The target is an RNA-binding protein, or possibly one domain of it, from the archaeal family Sulfolobaceae.

Target sequence: MKLSNLSIIIFCHETENKDKILVALGDFFGSILKSSELIETKAEGHYGNSIEIIEYKLSGKNATEVANKIFNSFDYADLILLLSTLDERMEGSKLHLRIDKQRFIAEKKISLKDGDDIIKIIMSFKGKVTEQLKEELKQIANRNLHT

The binder is a 90-residue minibinder that starts as: GLSIFERIMFALIRFLMANGLINEALAQALEKLLRHVKDRRIRAGIPDNAESNKRAIRKYFKLFMDFTGLFDGEEADRIFDRFLREAGVQ

The site is mostly helical. On the target, Tyr76, Ala77, Ile80, Leu81 and Leu83 form a largely nonpolar patch, accompanied by polar Asp78, Ser84 and Glu88 and by Asp114 in a loop. The binder faces it with helices 2 and 3. All structures and effects on binding described here come from a structure prediction model, not from experiment. Each mutant is made from the best design so far, and mutated residues always belong to the binder.

Problem: What does Lys32→Thr, in helix 2, do to the starting design?

Solution: It gives a poorer predicted binder and is dropped. Lys32 rests against target Ala77 and forms a salt bridge with Asp78, whereas the mutant cannot be placed with confidence. Short, neutral threonine probably cannot replace that charge pairing.

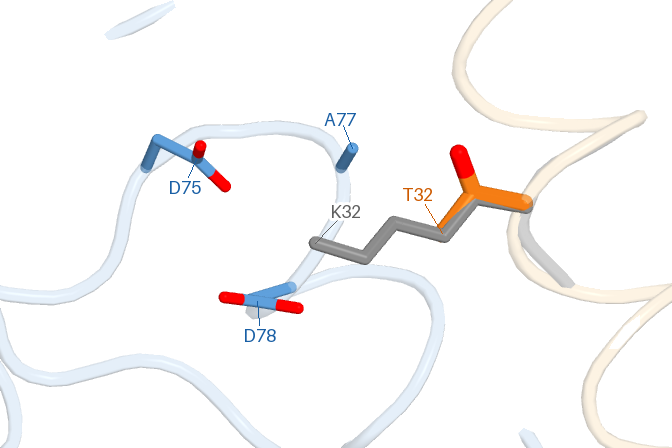
Lys32→Thr laid onto the earlier design's pose near target Asp75, Ala77 and Asp78, with the old side chain gray, the new one orange and target residues blue. Here and below, any dashes link polar atoms that lie close in one sampled model; only those that persist from model to model count as bonds in the text.

Problem: How does Thr68→Phe, in helix 3, fare?

Solution: By the model, the mutant is less likely to bind, so threonine stays. Thr68 only grazes target Tyr76 and Ile80. A phenyl ring may be too bulky there, though no reliable pose is available to show it.

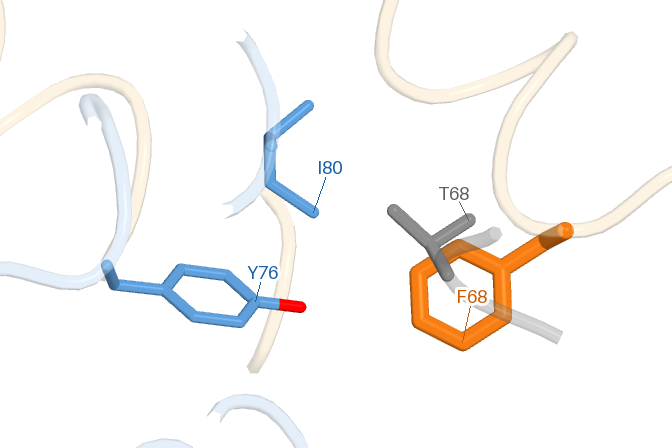
Thr68→Phe with target Tyr76 and Ile80.

Problem: What follows from His36→Thr in helix 2?

Solution: Predicted binding is poorer, and histidine is retained. His36 lies against target Leu81 and hydrogen-bonds to Asp114. The mutant's placement is uncertain, but threonine is plausibly too short to do both jobs.

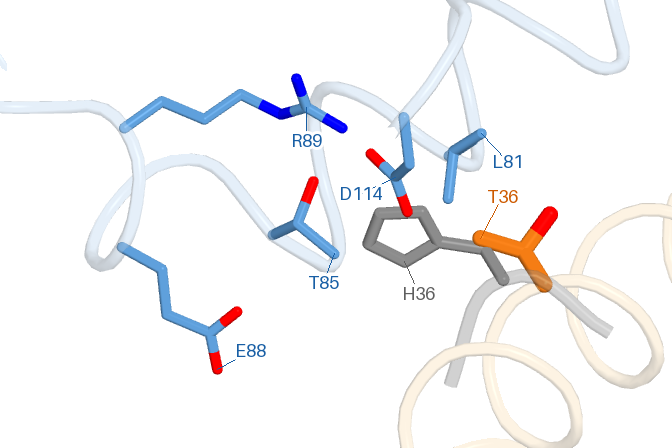
His36→Thr with target Leu81, Thr85, Glu88, Arg89 and Asp114.

Problem: How does the design respond to Arg40→Ile in helix 2?

Solution: It becomes a poorer predicted binder, and the mutation is discarded. Arg40 forms a salt bridge with target Glu88; with isoleucine, the model finds no convincing arrangement. The lost bridge or the new branched, nonpolar side chain could be responsible, and this mutant alone cannot say which.

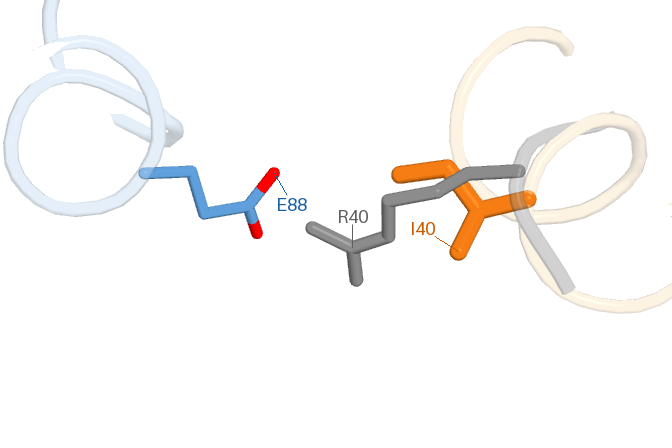
Arg40→Ile with target Glu88.

Problem: What do Leu26→His in helix 2 and Leu63→Lys in helix 3 do together?

Solution: They make a better predicted binder, and both are carried forward. His26 sits against target Tyr76 as leucine did, while Lys63 only brushes target Ser84, which Leu63 pressed against. Binder Ala29 gains contact with target Ile80, and binder Leu33 loses target Leu81. Polar side chains may suit these surroundings, but neither mutation can be credited alone.

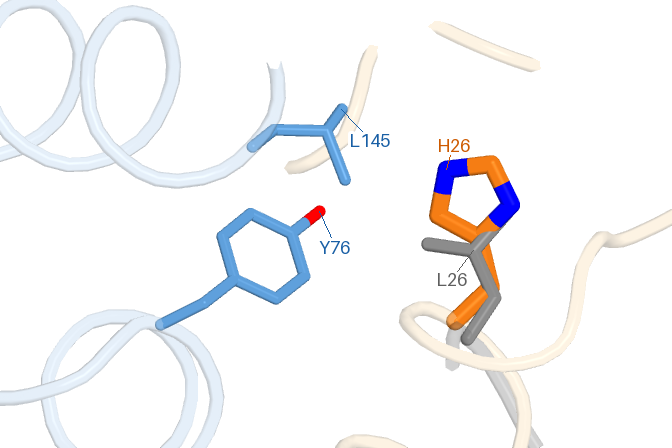
Leu26→His with target Tyr76 and Leu145.

Problem: What is the effect of Ala29→Val in helix 2 combined with Thr68→Tyr?

Solution: The model rates this mutant far less likely to bind, and neither mutation is kept. Ala29 nestles among target Tyr76, Ala77 and Ile80, with Thr68 at the fringe of the same patch. No dependable pose emerges once both are enlarged. Crowding is a reasonable guess, at either position or both.

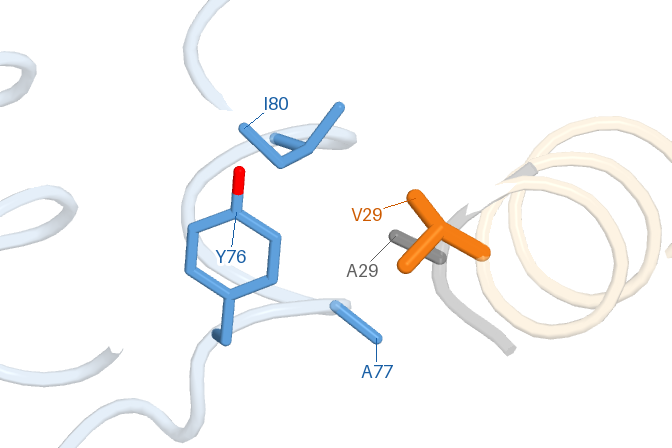
Ala29→Val with target Tyr76, Ala77 and Ile80.

Problem: What happens with Phe71→Ala, in a binder loop?

Solution: The mutant is a better predicted binder and becomes the best design so far. Neither phenylalanine nor alanine touches the target consistently here, so the contacts do not explain the gain.

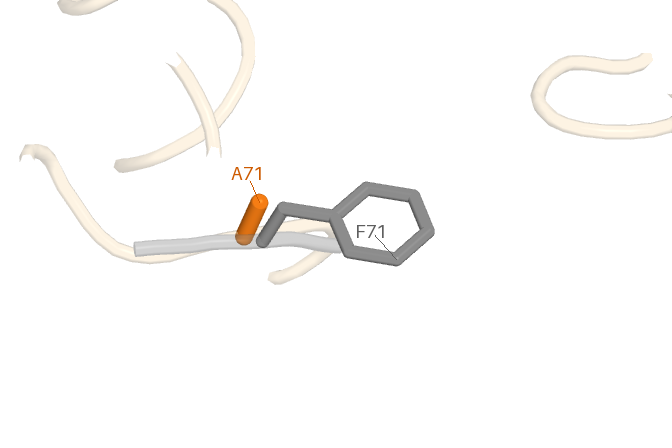
Phe71→Ala, with no target residue close enough to be drawn.

Problem: How does Leu33→Lys, in helix 2, turn out?

Solution: Predicted binding is far poorer, so leucine remains. Lysine keeps leucine's contact with target Ser84 and adds a hydrogen bond to it. However, binder Tyr60 loses its hydrogen bond to target Glu88, binder Thr68 leaves target Ile80, and binder Asp39 approaches the similarly charged target Asp114. The cost of burying a charge may outweigh the new bond and some added packing nearby.

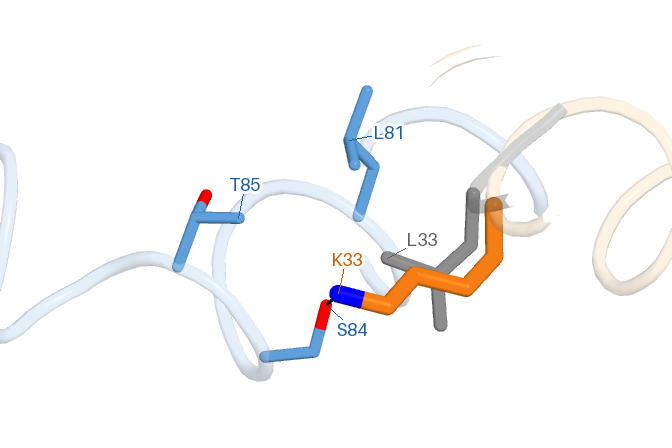
Leu33→Lys with target Leu81, Ser84 and Thr85.

Problem: What comes of pairing Ala25→Gly with Lys32→Asp in helix 2?

Solution: The pair yields a far poorer predicted binder and is set aside. Ala25 lightly touches target Tyr76 and Leu145, while Lys32 lies along target Ala77 and Leu81 and pairs with Asp78. The mutant has no trustworthy pose. Aspartate could repel Asp78 and glycine could loosen the helix, but their effects cannot be separated.

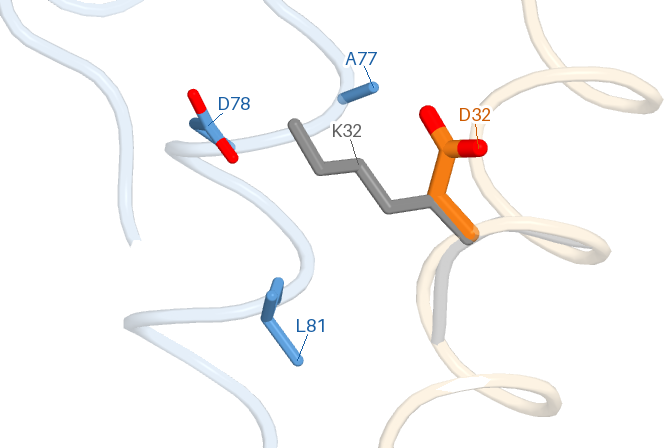
Lys32→Asp laid onto the earlier design's pose, with target Ala77, Asp78 and Leu81.

Problem: What does Arg40→Gln do?

Solution: It makes binding more likely, by the model, and is adopted. Glutamine gives up the salt bridge to target Glu88 and has no lasting target contact. Meanwhile, binder Tyr60 settles against Glu88 and binder His36 against target Asp114, although binder Asp39 also nears that negative charge. The bridge thus appears dispensable, and isoleucine's earlier result may reflect its branched shape, which suits a helix less well.

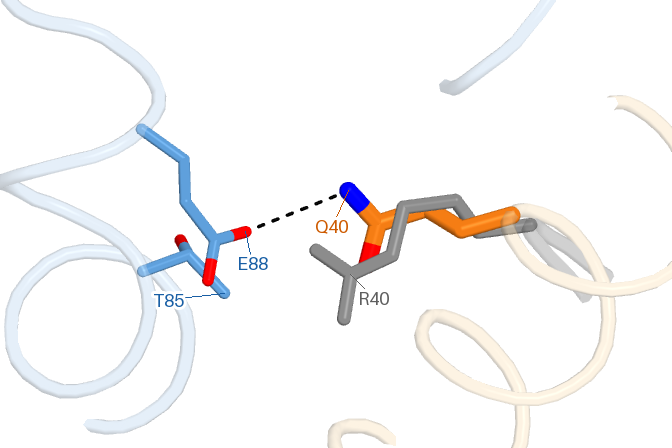
Arg40→Gln with target Thr85 and Glu88.

Problem: How does Lys63→Ile compare with the best design so far?

Solution: It is a far poorer predicted binder, and lysine stays. Both side chains rest on target Ser84, but with isoleucine, packing is lost between binder Tyr60 and target Glu88 and between binder Thr68 and target Ile80. A long, flexible, positive side chain may fit this polar spot better than a stiff, nonpolar one.

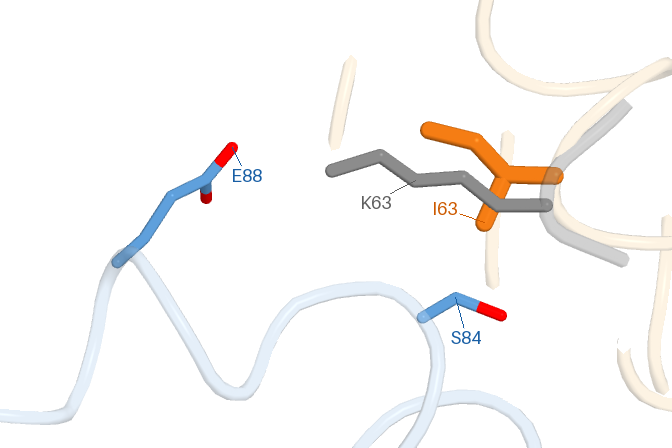
Lys63→Ile with target Ser84 and Glu88.

Problem: What is the result of Phe67→Val in helix 3?

Solution: A far better predicted binder results, and valine is carried forward. Phenylalanine spreads over target Leu83, Ser84, Lys134 and Lys138, whereas valine meets the nonpolar Ile80 and Leu83. Binder Lys32 also picks up contact with target Ala77. The compact side chain probably matches the hydrophobic patch more closely and lets the helices seat better.

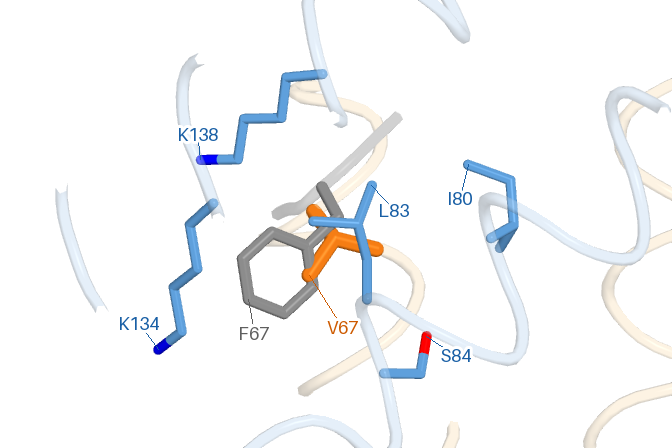
Phe67→Val with target Ile80, Leu83, Ser84, Lys134 and Lys138.

Problem: Where does His26→Gln leave the design?

Solution: Predicted binding is about the same, and histidine is kept. Glutamine leans on target Tyr76 just as histidine does, suggesting that this contact does not need a ring on the binder's side.

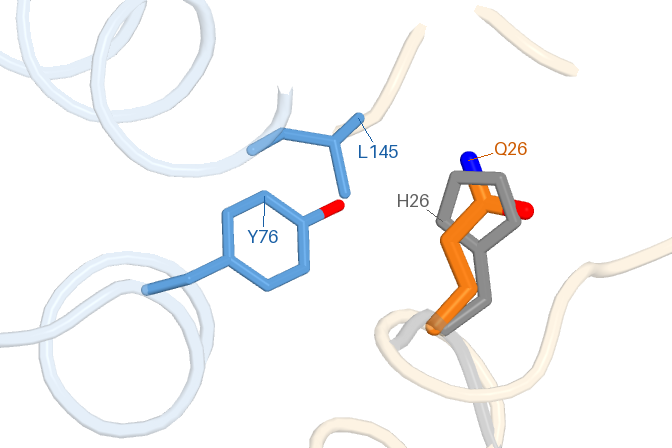
His26→Gln with target Tyr76 and Leu145.

Problem: How does Ala29→Trp fare?

Solution: By the model, it is far less likely to bind, so alanine remains. Tryptophan keeps target Tyr76 and Ala77 but loses Ile80. Binder Ala25 and His26 come away from Tyr76, and binder Lys32 from Ala77. The large ring seems to prop the helix off the target, and a new salt bridge from binder Lys63 to target Asp87 does not compensate.

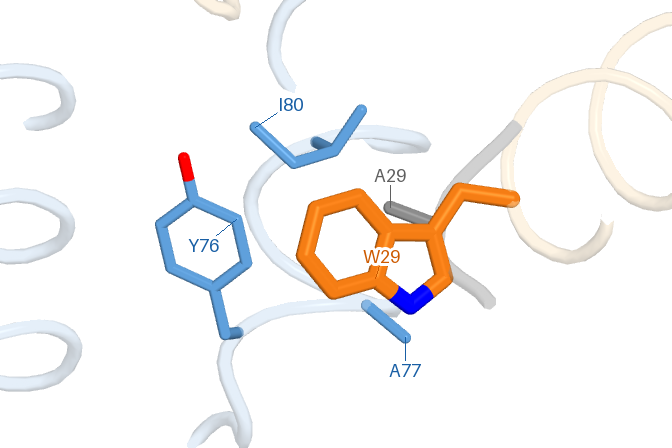
Ala29→Trp with target Tyr76, Ala77 and Ile80.

Problem: What follows from Phe64→Leu in helix 3?

Solution: The mutant is a comparable predicted binder, and phenylalanine stays. Either side chain covers target Ile80, so nonpolar bulk probably matters more here than aromatic character.

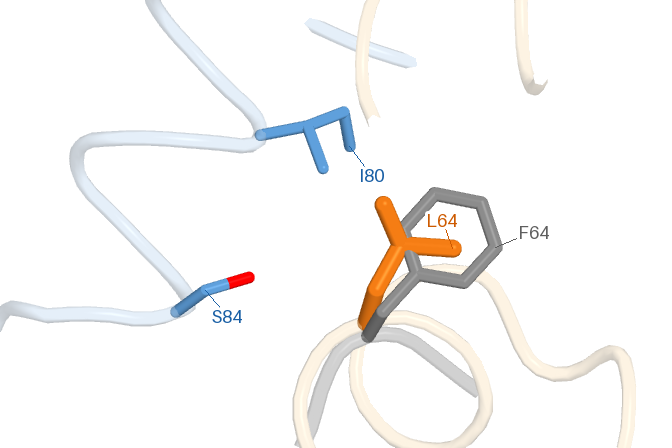
Phe64→Leu with target Ile80 and Ser84.

Problem: What is the effect of Lys63→Asn?

Solution: Binding becomes less likely in the model, and lysine is retained. Asparagine still touches target Ser84 and adds a hydrogen bond to its backbone. Binder Gln40 gains a hydrogen bond to target Glu88, but binder Tyr60 no longer rests against that residue. Isoleucine at position 63 loses the same packing, which hints that lysine's length or charge helps support it.

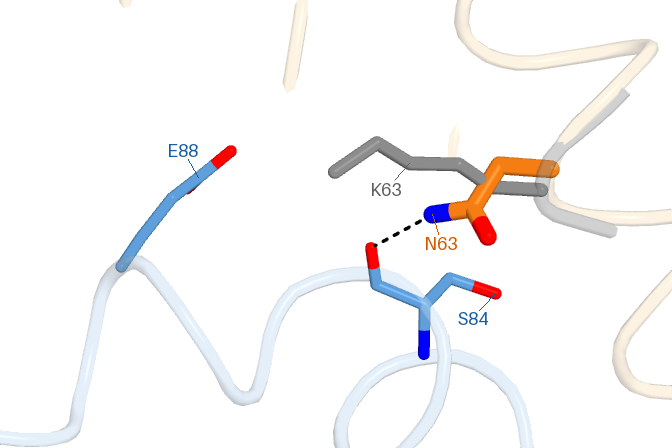
Lys63→Asn with target Ser84 and Glu88.

Problem: How does the design respond to Lys32→Arg?

Solution: It is about as likely to bind, by the model, so lysine stays. Arginine preserves the contacts with target Ala77 and Leu81 and the salt bridge to Asp78. It adds a hydrogen bond to the backbone of target Leu112, and binder Arg43 moves against target Asp114, without evident benefit. Either long, positive side chain appears to serve.

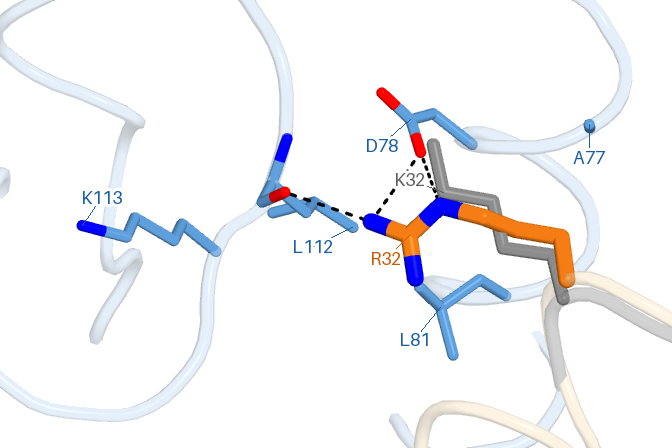
Lys32→Arg with target Ala77, Asp78, Leu81, Leu112 and Lys113.

Problem: What do Gln40→Met and Arg43→Leu, both in helix 2, do together?

Solution: They leave predicted binding essentially unchanged and are not adopted. Methionine reaches target Asp114, whereas glutamine has no steady partner. Leucine gives up arginine's faint contact with target Asp114 and Gly115. Both mutations may matter little, or their effects may cancel.

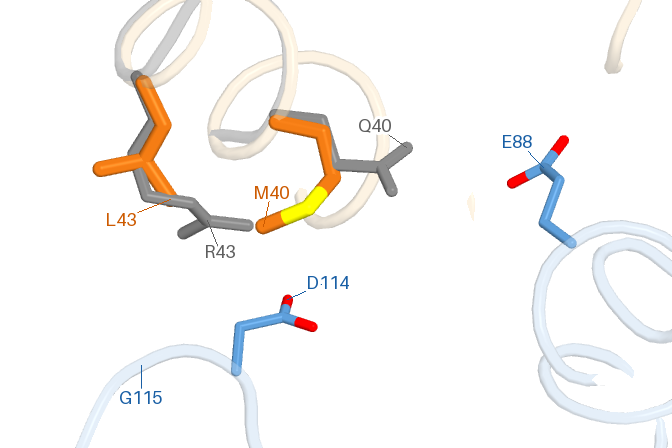
Gln40→Met and Arg43→Leu with target Glu88, Asp114 and Gly115.

Problem: What happens with Asn23→Met, in a binder loop?

Solution: The model finds binding about equally likely, and asparagine remains. Neither side chain stays in touch with the target, which is consistent with the lack of effect.

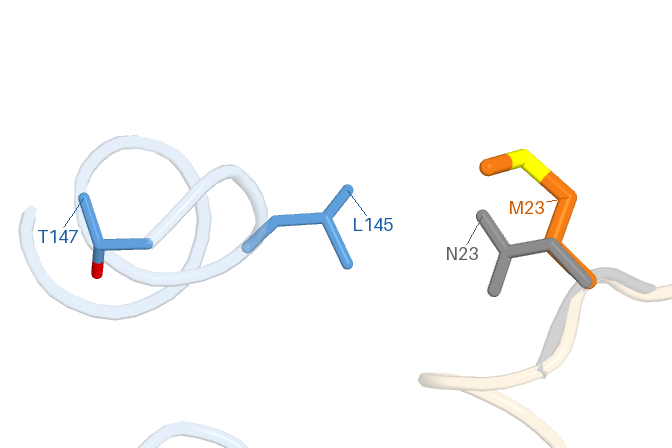
Asn23→Met with target Leu145 and Thr147.

The best design overall carries Leu26→His, Arg40→Gln, Leu63→Lys, Phe67→Val and Phe71→Ala. It is a far better predicted binder than the start, and its interface is modelled with confidence.

Final sequence: GLSIFERIMFALIRFLMANGLINEAHAQALEKLLRHVKDQRIRAGIPDNAESNKRAIRKYFKKFMDVTGLADGEEADRIFDRFLREAGVQ

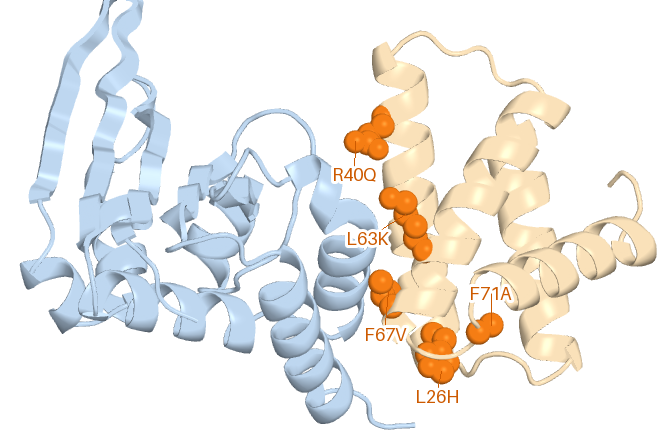
The whole final complex, with the target pale blue, the binder pale orange and the side chains that differ from the start as orange spheres.

The predictions favor a binder that fits closely over the target's nonpolar patch. Binder position 29 does best with a small alanine against target Tyr76, Ala77 and Ile80, and position 67 with a compact valine on target Ile80 and Leu83. Leucine suits position 33, over target Leu81 and Ser84. Phenylalanine or leucine at 64 covers target Ile80, with a modest threonine beside it at 68, and histidine or glutamine at 26 serves against target Tyr76.

Around that patch, the model favors lysine or arginine at binder position 32 for target Asp78, histidine at 36 for target Asp114, and lysine at 63 beside target Ser84. Binder Tyr60 is never mutated, but its contact with target Glu88 loosens in several poorer predicted binders. Position 40 needs no salt bridge and does well with glutamine, and loop position 71 prefers alanine to phenylalanine.

The predictions argue against bulk at binder positions 29, 67 and 68, lysine at 33, short neutral or acidic residues at 32, threonine at 36, isoleucine at 40 or 63, and asparagine at 63. An added hydrogen bond or salt bridge is no assurance of better predicted binding, especially when packing is lost elsewhere.